The target is the archaeal large ribosomal subunit protein eL14.

Target sequence: MSAIEIGRVCVKTKGREAGKRCVVVDIIDKNFVIASGPKELTGIKRRRVNINHLEPTEEKINIKRNTTDEEIRELLEKEEKKT

Starting minibinder: HPEESDGLKQVRVPVFNAVDLKLVSKADAIVDLRNQTLTITLNGRTHTIPVRFRRNEGSVVRATLPDGNRRRRVTVVVYQKRSGKFEVSLRFNQ

All structures and outcomes here were computed rather than measured, with each effect judged by comparing predicted interfaces.

The first variant was G58N, in a binder loop where the glycine made a backbone hydrogen bond with target G19. It ranked worse than the starting design. The asparagine kept that bond, lay against target V11, G19 and R21, and added hydrogen bonds to G19 and R21, while binder K81 lost its bond to the backbone of target K82. Accommodating a side chain this large may have cost more than its contacts returned.

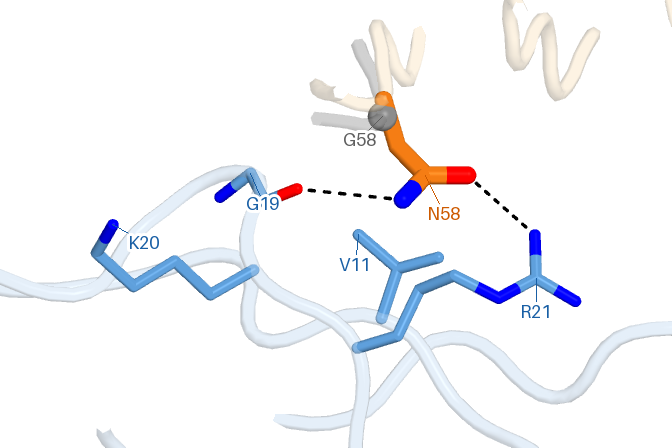
G58N beside target V11, G19, K20 and R21, with the old side chain gray, the new one orange and target residues blue. Throughout, dashed lines are the polar contacts of just the one model drawn; only those that persist from model to model count as bonds in the text.

E57Q changed the neighboring loop residue, which formed a salt bridge with target K20. The calculation disfavored it. The glutamine rested on target G19 and hydrogen-bonded to the backbone of A18, probably a poor exchange for a charge pair. Binder K81 again lost its bond to target K82.

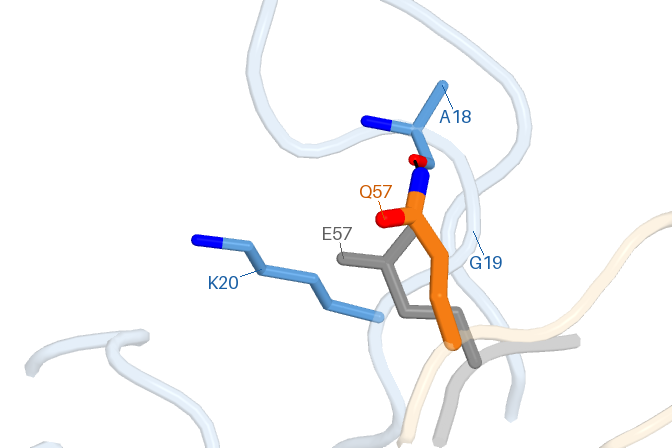
E57Q with target A18, G19 and K20.

G58W+T75V+Y79R combined the loop glycine with two strand positions, where T75 touched target E55 and Y79 touched target R21. The variant scored far below the starting design and could not be placed reliably on the target. Crowding by tryptophan and repulsion between the arginines were both plausible, but could not be told apart.

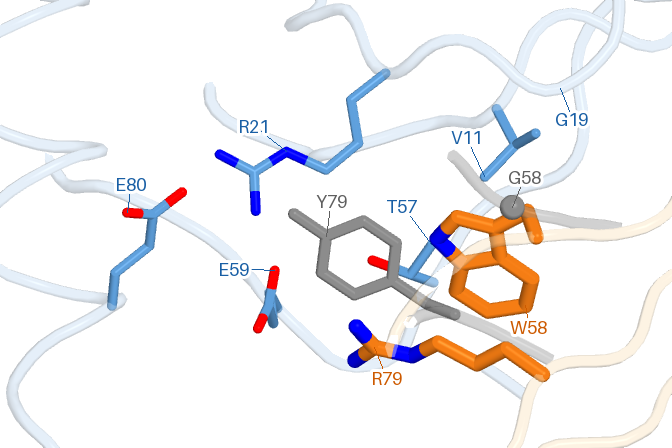
G58W and Y79R among target V11, G19, R21 and E59.

T75R put a positive charge on the strand where threonine lay against target E55. This was predicted to weaken binding. The arginine did form a salt bridge with E55, but the binder shifted, separating its L21 from target R8 and breaking the bond from its K81 to target K82. The long side chain apparently made its charge pair at the expense of the wider fit.

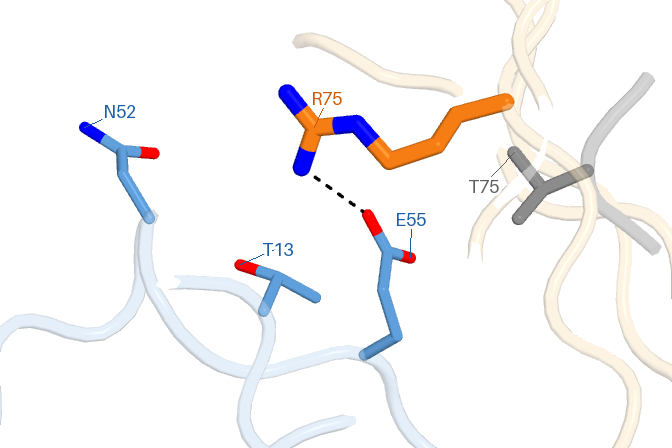
T75R near target T13, N52 and E55.

In E4D+E57Q+K81R, helix residue E4 had no stable partner, E57 paired with target K20, and strand residue K81 touched target E80 and bonded to the backbone of K82. The modelled interface improved, and this variant became the incumbent. R81 formed salt bridges with target E59 and E80 and touched T83, despite lying near the positive R21. Binder D4 stayed out of contact and Q57 only grazed the target. Since E57Q alone had been unfavorable, the arginine was the likeliest contributor, though this variant did not isolate it.

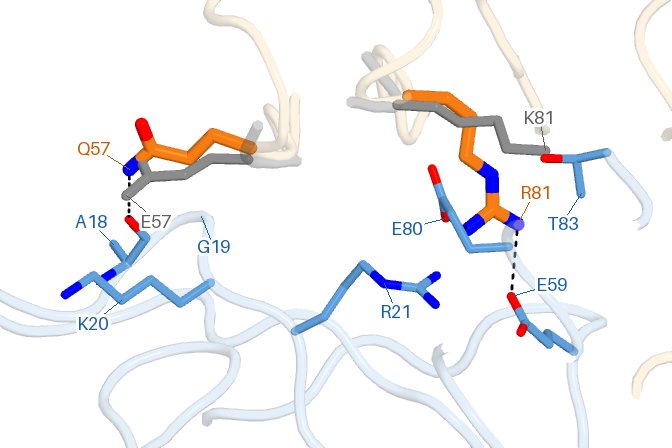
K81R and E57Q with target A18, G19, K20, R21, E59 and E80.

Next came D20A+G58L+R81M. Loop residue D20 brushed target M1 and A3, G58 bonded to target G19, and R81 bridged target E59 and E80. The combination ranked far worse than the incumbent, with no dependable binding geometry. Bulk at position 58, loss of the charge at 81, or both could have been responsible.

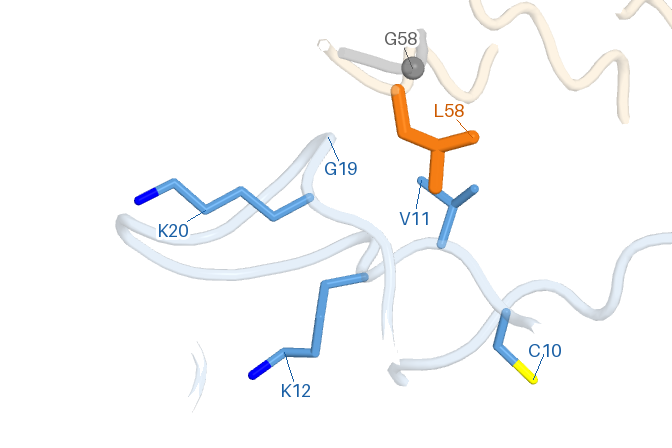
G58L laid onto the earlier design's pose, beside target V11, K12 and G19.

F16Y+T75H+E87H altered three strands, where F16 contacted target E58, T75 contacted target E55, and E87 just reached target T83. It scored below the incumbent. Y16 kept the E58 contact, and new hydrogen bonds joined binder H75, H87 and Y79 to target E55, E58 and E59, respectively. These contacts did not explain the decline.

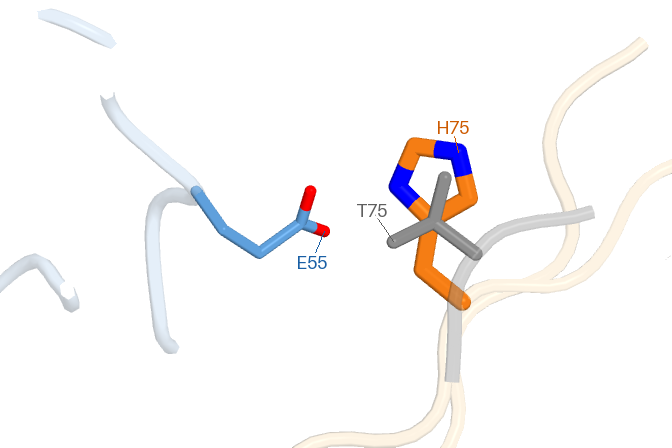
T75H next to target E55.

V19A+V60L shortened a loop residue that skimmed the target's N-terminus and lengthened a strand residue seated on target V11, T13 and E55. The modelled interface deteriorated. A19 behaved much like the valine, but L60 retained only T13, and binder E87 came close to the like-charged target E59. Leucine may have fitted that surface less well than the compact, branched valine.

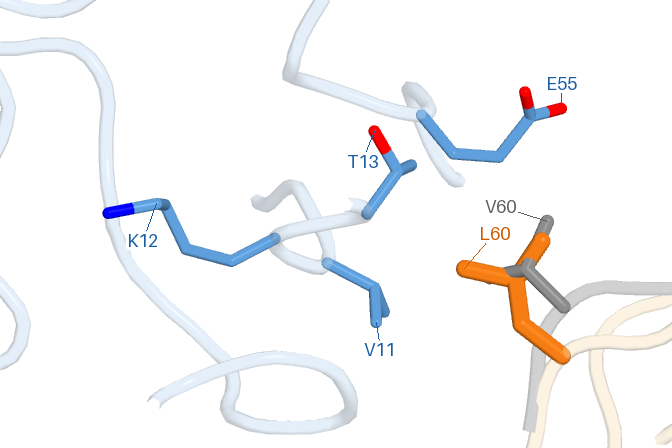
V60L with target V11, K12, T13 and E55.

R81K reverted only the arginine that bridged target E59 and E80. The reversion ranked worse. Lysine touched target E80 and hydrogen-bonded to T83 but formed neither salt bridge. Binder E87 also sat near target E59, and binder V60 lost contact with target E55. Arginine's broad charged group seemed better able to span the glutamates in this setting.

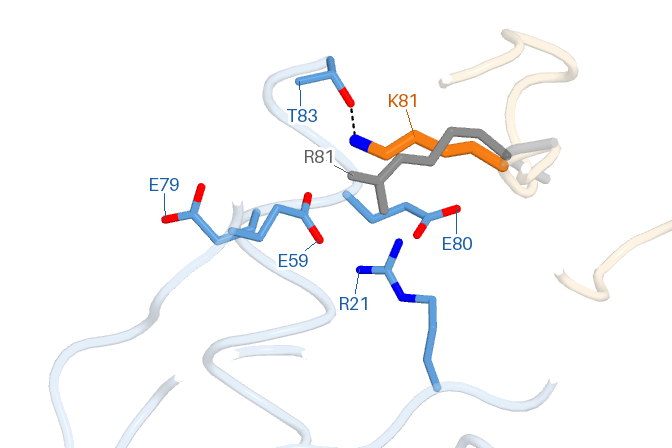
R81K among target R21, E59, E79, E80 and T83.

L21G+L23I+R81K joined that reversion to two loop substitutions. L21 had rested on target A3, R8 and P56, whereas L23 had no regular contact. The ranking was essentially unchanged, and the incumbent stayed. G21 and I23 made only glancing contacts, and K81 again lacked the salt bridges. However, binder P14 and F16 gained contacts with target E58 and T57, and binder A18 formed a backbone hydrogen bond with target A3, which perhaps offset the losses.

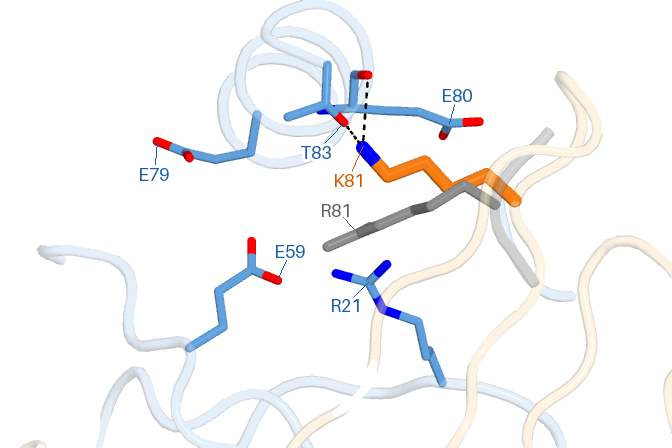
The R81K part of the variant, with target E59, E80 and T83.

G58A added just a methyl group to the loop residue bonded to target G19. It was predicted to strengthen binding and was carried forward. Alanine preserved the backbone bond and settled against target V11. Taken with the asparagine, tryptophan and leucine variants, this suggested room for a small nonpolar side chain and little more.

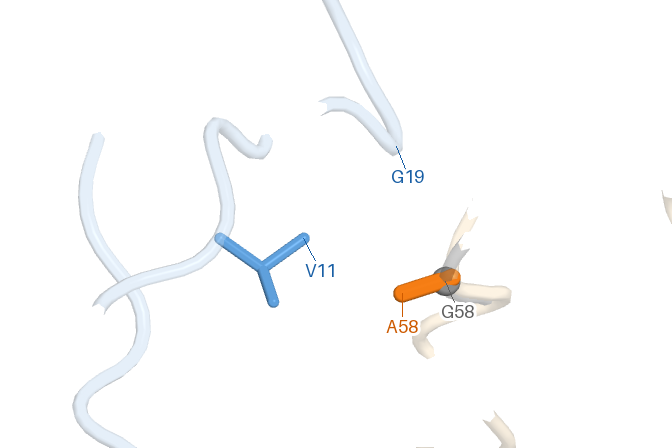
G58A beside target V11 and G19.

Q57N+R62V shortened the glutamine that grazed target A18 and G19 and replaced a strand arginine paired with target E55. The pair was disfavored against the new incumbent. N57 lay on target G19, but V62 found no lasting partner, and binder V60 lost target T13. The missing salt bridge was a reasonable suspect, although neither substitution was tested alone.

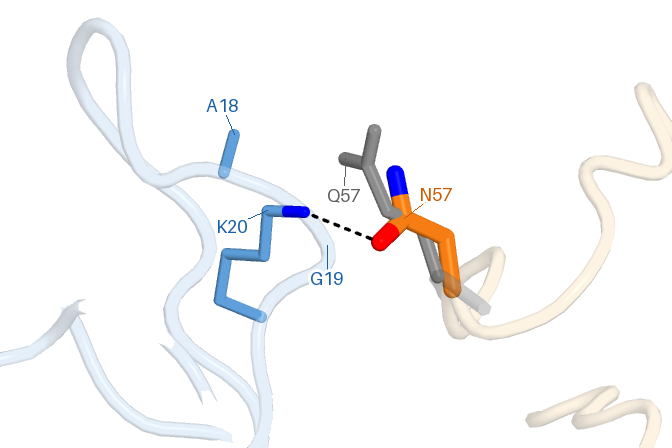
Q57N near target A18, G19 and K20.

R81K was then tried with A58 in place, where the arginine still paired with target E59 and E80. It scored below the incumbent. As before, lysine touched target E80 and bonded to T83, so the lost salt bridges were again the probable cause.

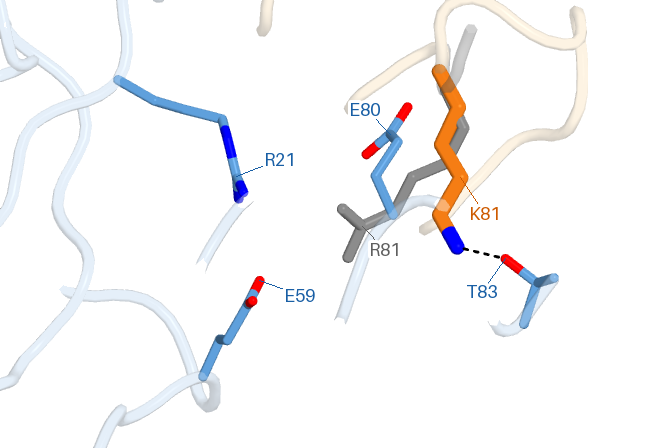
R81K with target R21, E59, E80 and T83.

L21I moved the branch point of the loop side chain lying on target A3, R8 and P56. The modelled interface deteriorated sharply. Isoleucine kept target A3 and P56 but traded R8 for T57 and E58. Branching next to the backbone may have disturbed the loop, but the contacts did not account for so large an effect, especially as glycine had been tolerated here in a combination.

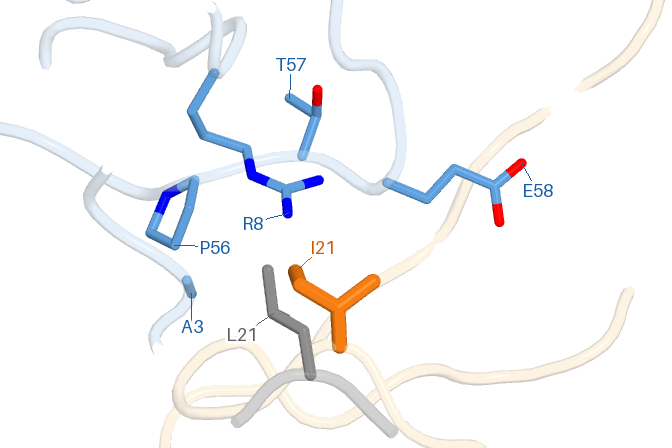
L21I among target A3, R8, P56, T57 and E58.

In V19I+Y79F+R91Y, V19 had by now a backbone hydrogen bond with target A3, Y79 lay against target R21, and strand residue R91 formed a salt bridge with target E55. The calculation strongly disfavored the variant and gave no trustworthy pose. Tyrosine could not replace the charge at 91, which was one possible cause among the three substitutions.

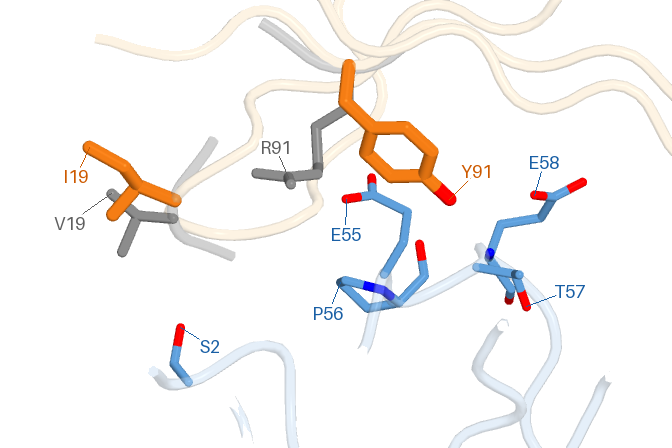
R91Y and V19I laid onto the earlier design's pose, with target S2, E55, P56 and E58.

T75R was revisited on the current incumbent, whose threonine still contacted target E55. It ranked far worse. The arginine paired with E55 and bonded to the backbone of target N52, and again the binder moved. Its L21, K22 and K26 picked up target I4, M1 and E58, but its F16 left target E58 and its L21 left target A3 and R8. Both attempts suggested that arginine was too long for this site.

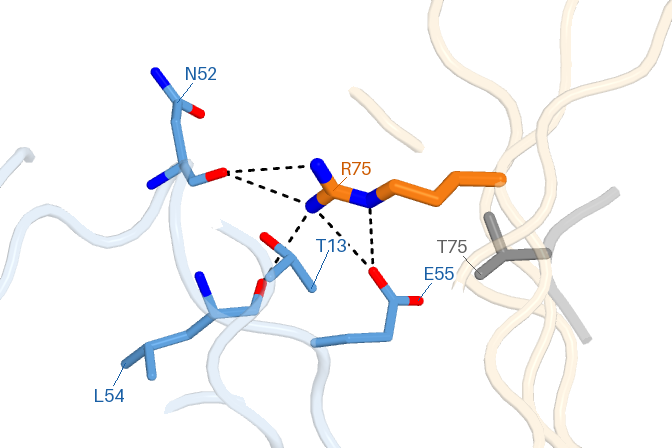
T75R beside target T13, N52, L54 and E55.

R91L, on its own, swapped the arginine paired with target E55 for a nonpolar residue. Binding was predicted to weaken greatly, and the binder's placement became uncertain. Together with the variant containing R91Y, this pointed to the salt bridge as an important anchor.

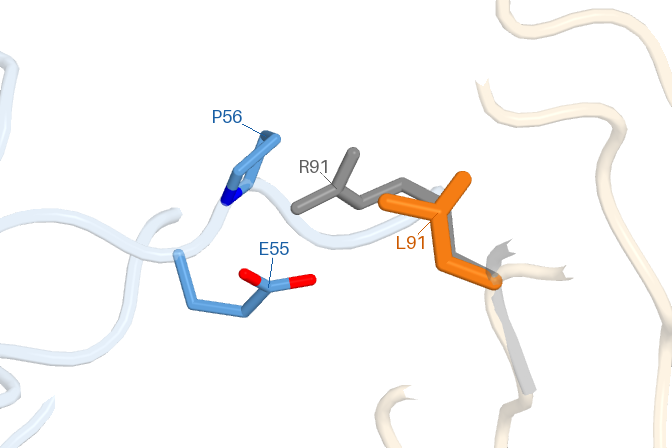
R91L laid onto the earlier design's pose, near target E55 and P56.

R81K+E87V changed the arginine bridging target E59 and E80 along with a glutamate on the next strand that sat near the like-charged target E58. This variant scored above the incumbent and replaced it. V87 packed against target E59, while K81 now formed a salt bridge with E59, touched E80 and bonded to the backbone of E79. The pose shifted: binder F16 moved from target E58 to A3 and P56, and binder L21 exchanged its packing against target A3 and R8 for a backbone bond with A3. Because R81K alone had ranked worse on the same background, E87V made the difference, probably by relieving repulsion beside the target's acidic stretch.

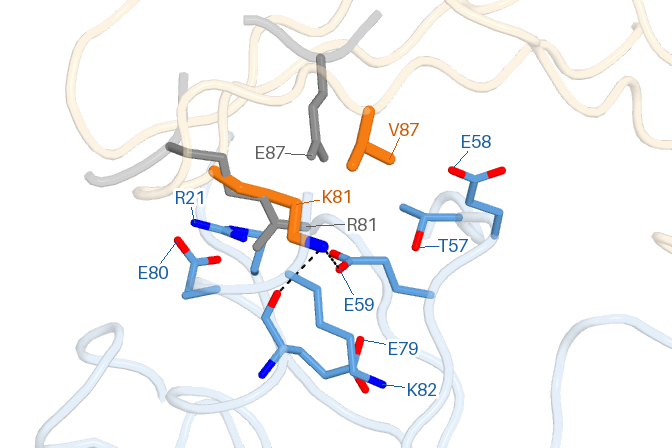
R81K and E87V with target E58, E59, E79 and E80.

P66R replaced a strand proline that had no consistent contact with the target. It scored far below the incumbent. The arginine found no steady partner either, yet binder F16, K22 and A58 lost their packing against target P56, M1 and G19, while binder L21 regained its packing against target A3. The proline may have helped shape the binder's sheet, but no direct contact explained the result.

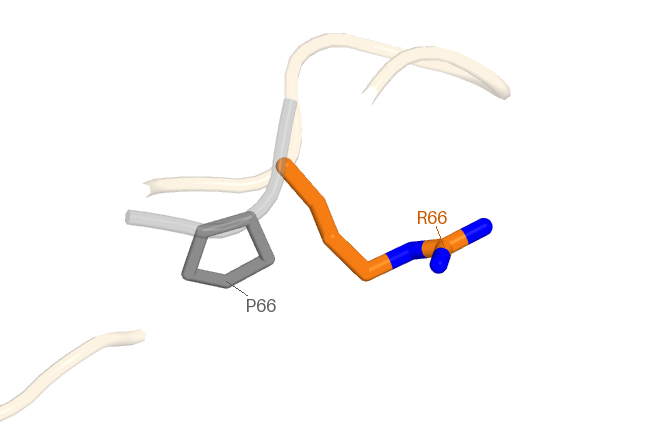
P66R, with no target residue close enough to be drawn.

The best design overall was therefore the R81K+E87V variant, which ranked far better than the start and had a confidently predicted interface. With position 81 back to lysine, its net substitutions were E4D+E57Q+G58A+E87V.

Final sequence: HPEDSDGLKQVRVPVFNAVDLKLVSKADAIVDLRNQTLTITLNGRTHTIPVRFRRNQASVVRATLPDGNRRRRVTVVVYQKRSGKFVVSLRFNQ

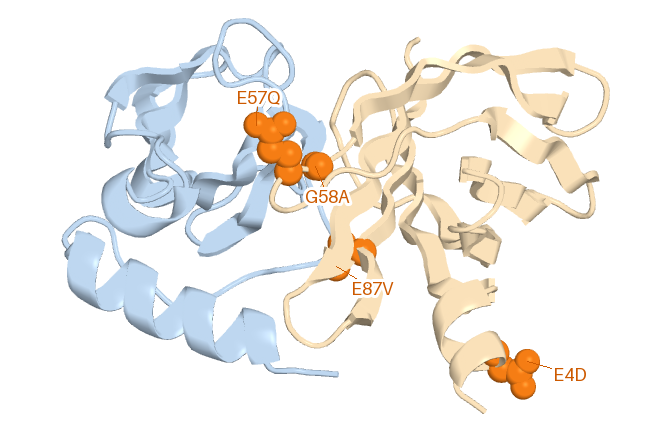
The whole final complex, with the target pale blue, the binder pale orange and side chains that differ from the start as orange spheres.

The predictions favored a binder that met the target's glutamates with well-placed positive charges and compact neutral neighbors. At target E55, that meant arginine at binder position 91, with T75 and V77 packed alongside. Around target E58, E59 and E80, it meant valine rather than glutamate at 87 and a basic residue at 81: arginine while E87 remained, although lysine served once V87 was present. Binder Y79 lay between these regions, touching target V11 and R21 and hydrogen-bonding to E59.

Near target V11, T13 and G19, the preference was for small nonpolar side chains, alanine at binder position 58 and probably valine at 60. Binder F16 covered target A3 and P56, while backbone hydrogen bonds held the edges, from binder D20 and L21 to the target's N-terminus and from binder R82 and S83 to target E80.

The calculations argued against larger residues at binder position 58, arginine at 75, isoleucine at 21, loss of the charge at 91, and arginine in place of P66. Added hydrogen bonds and salt bridges often came with a worse ranking, so a new contact was best judged together with what happened across the rest of the modelled interface.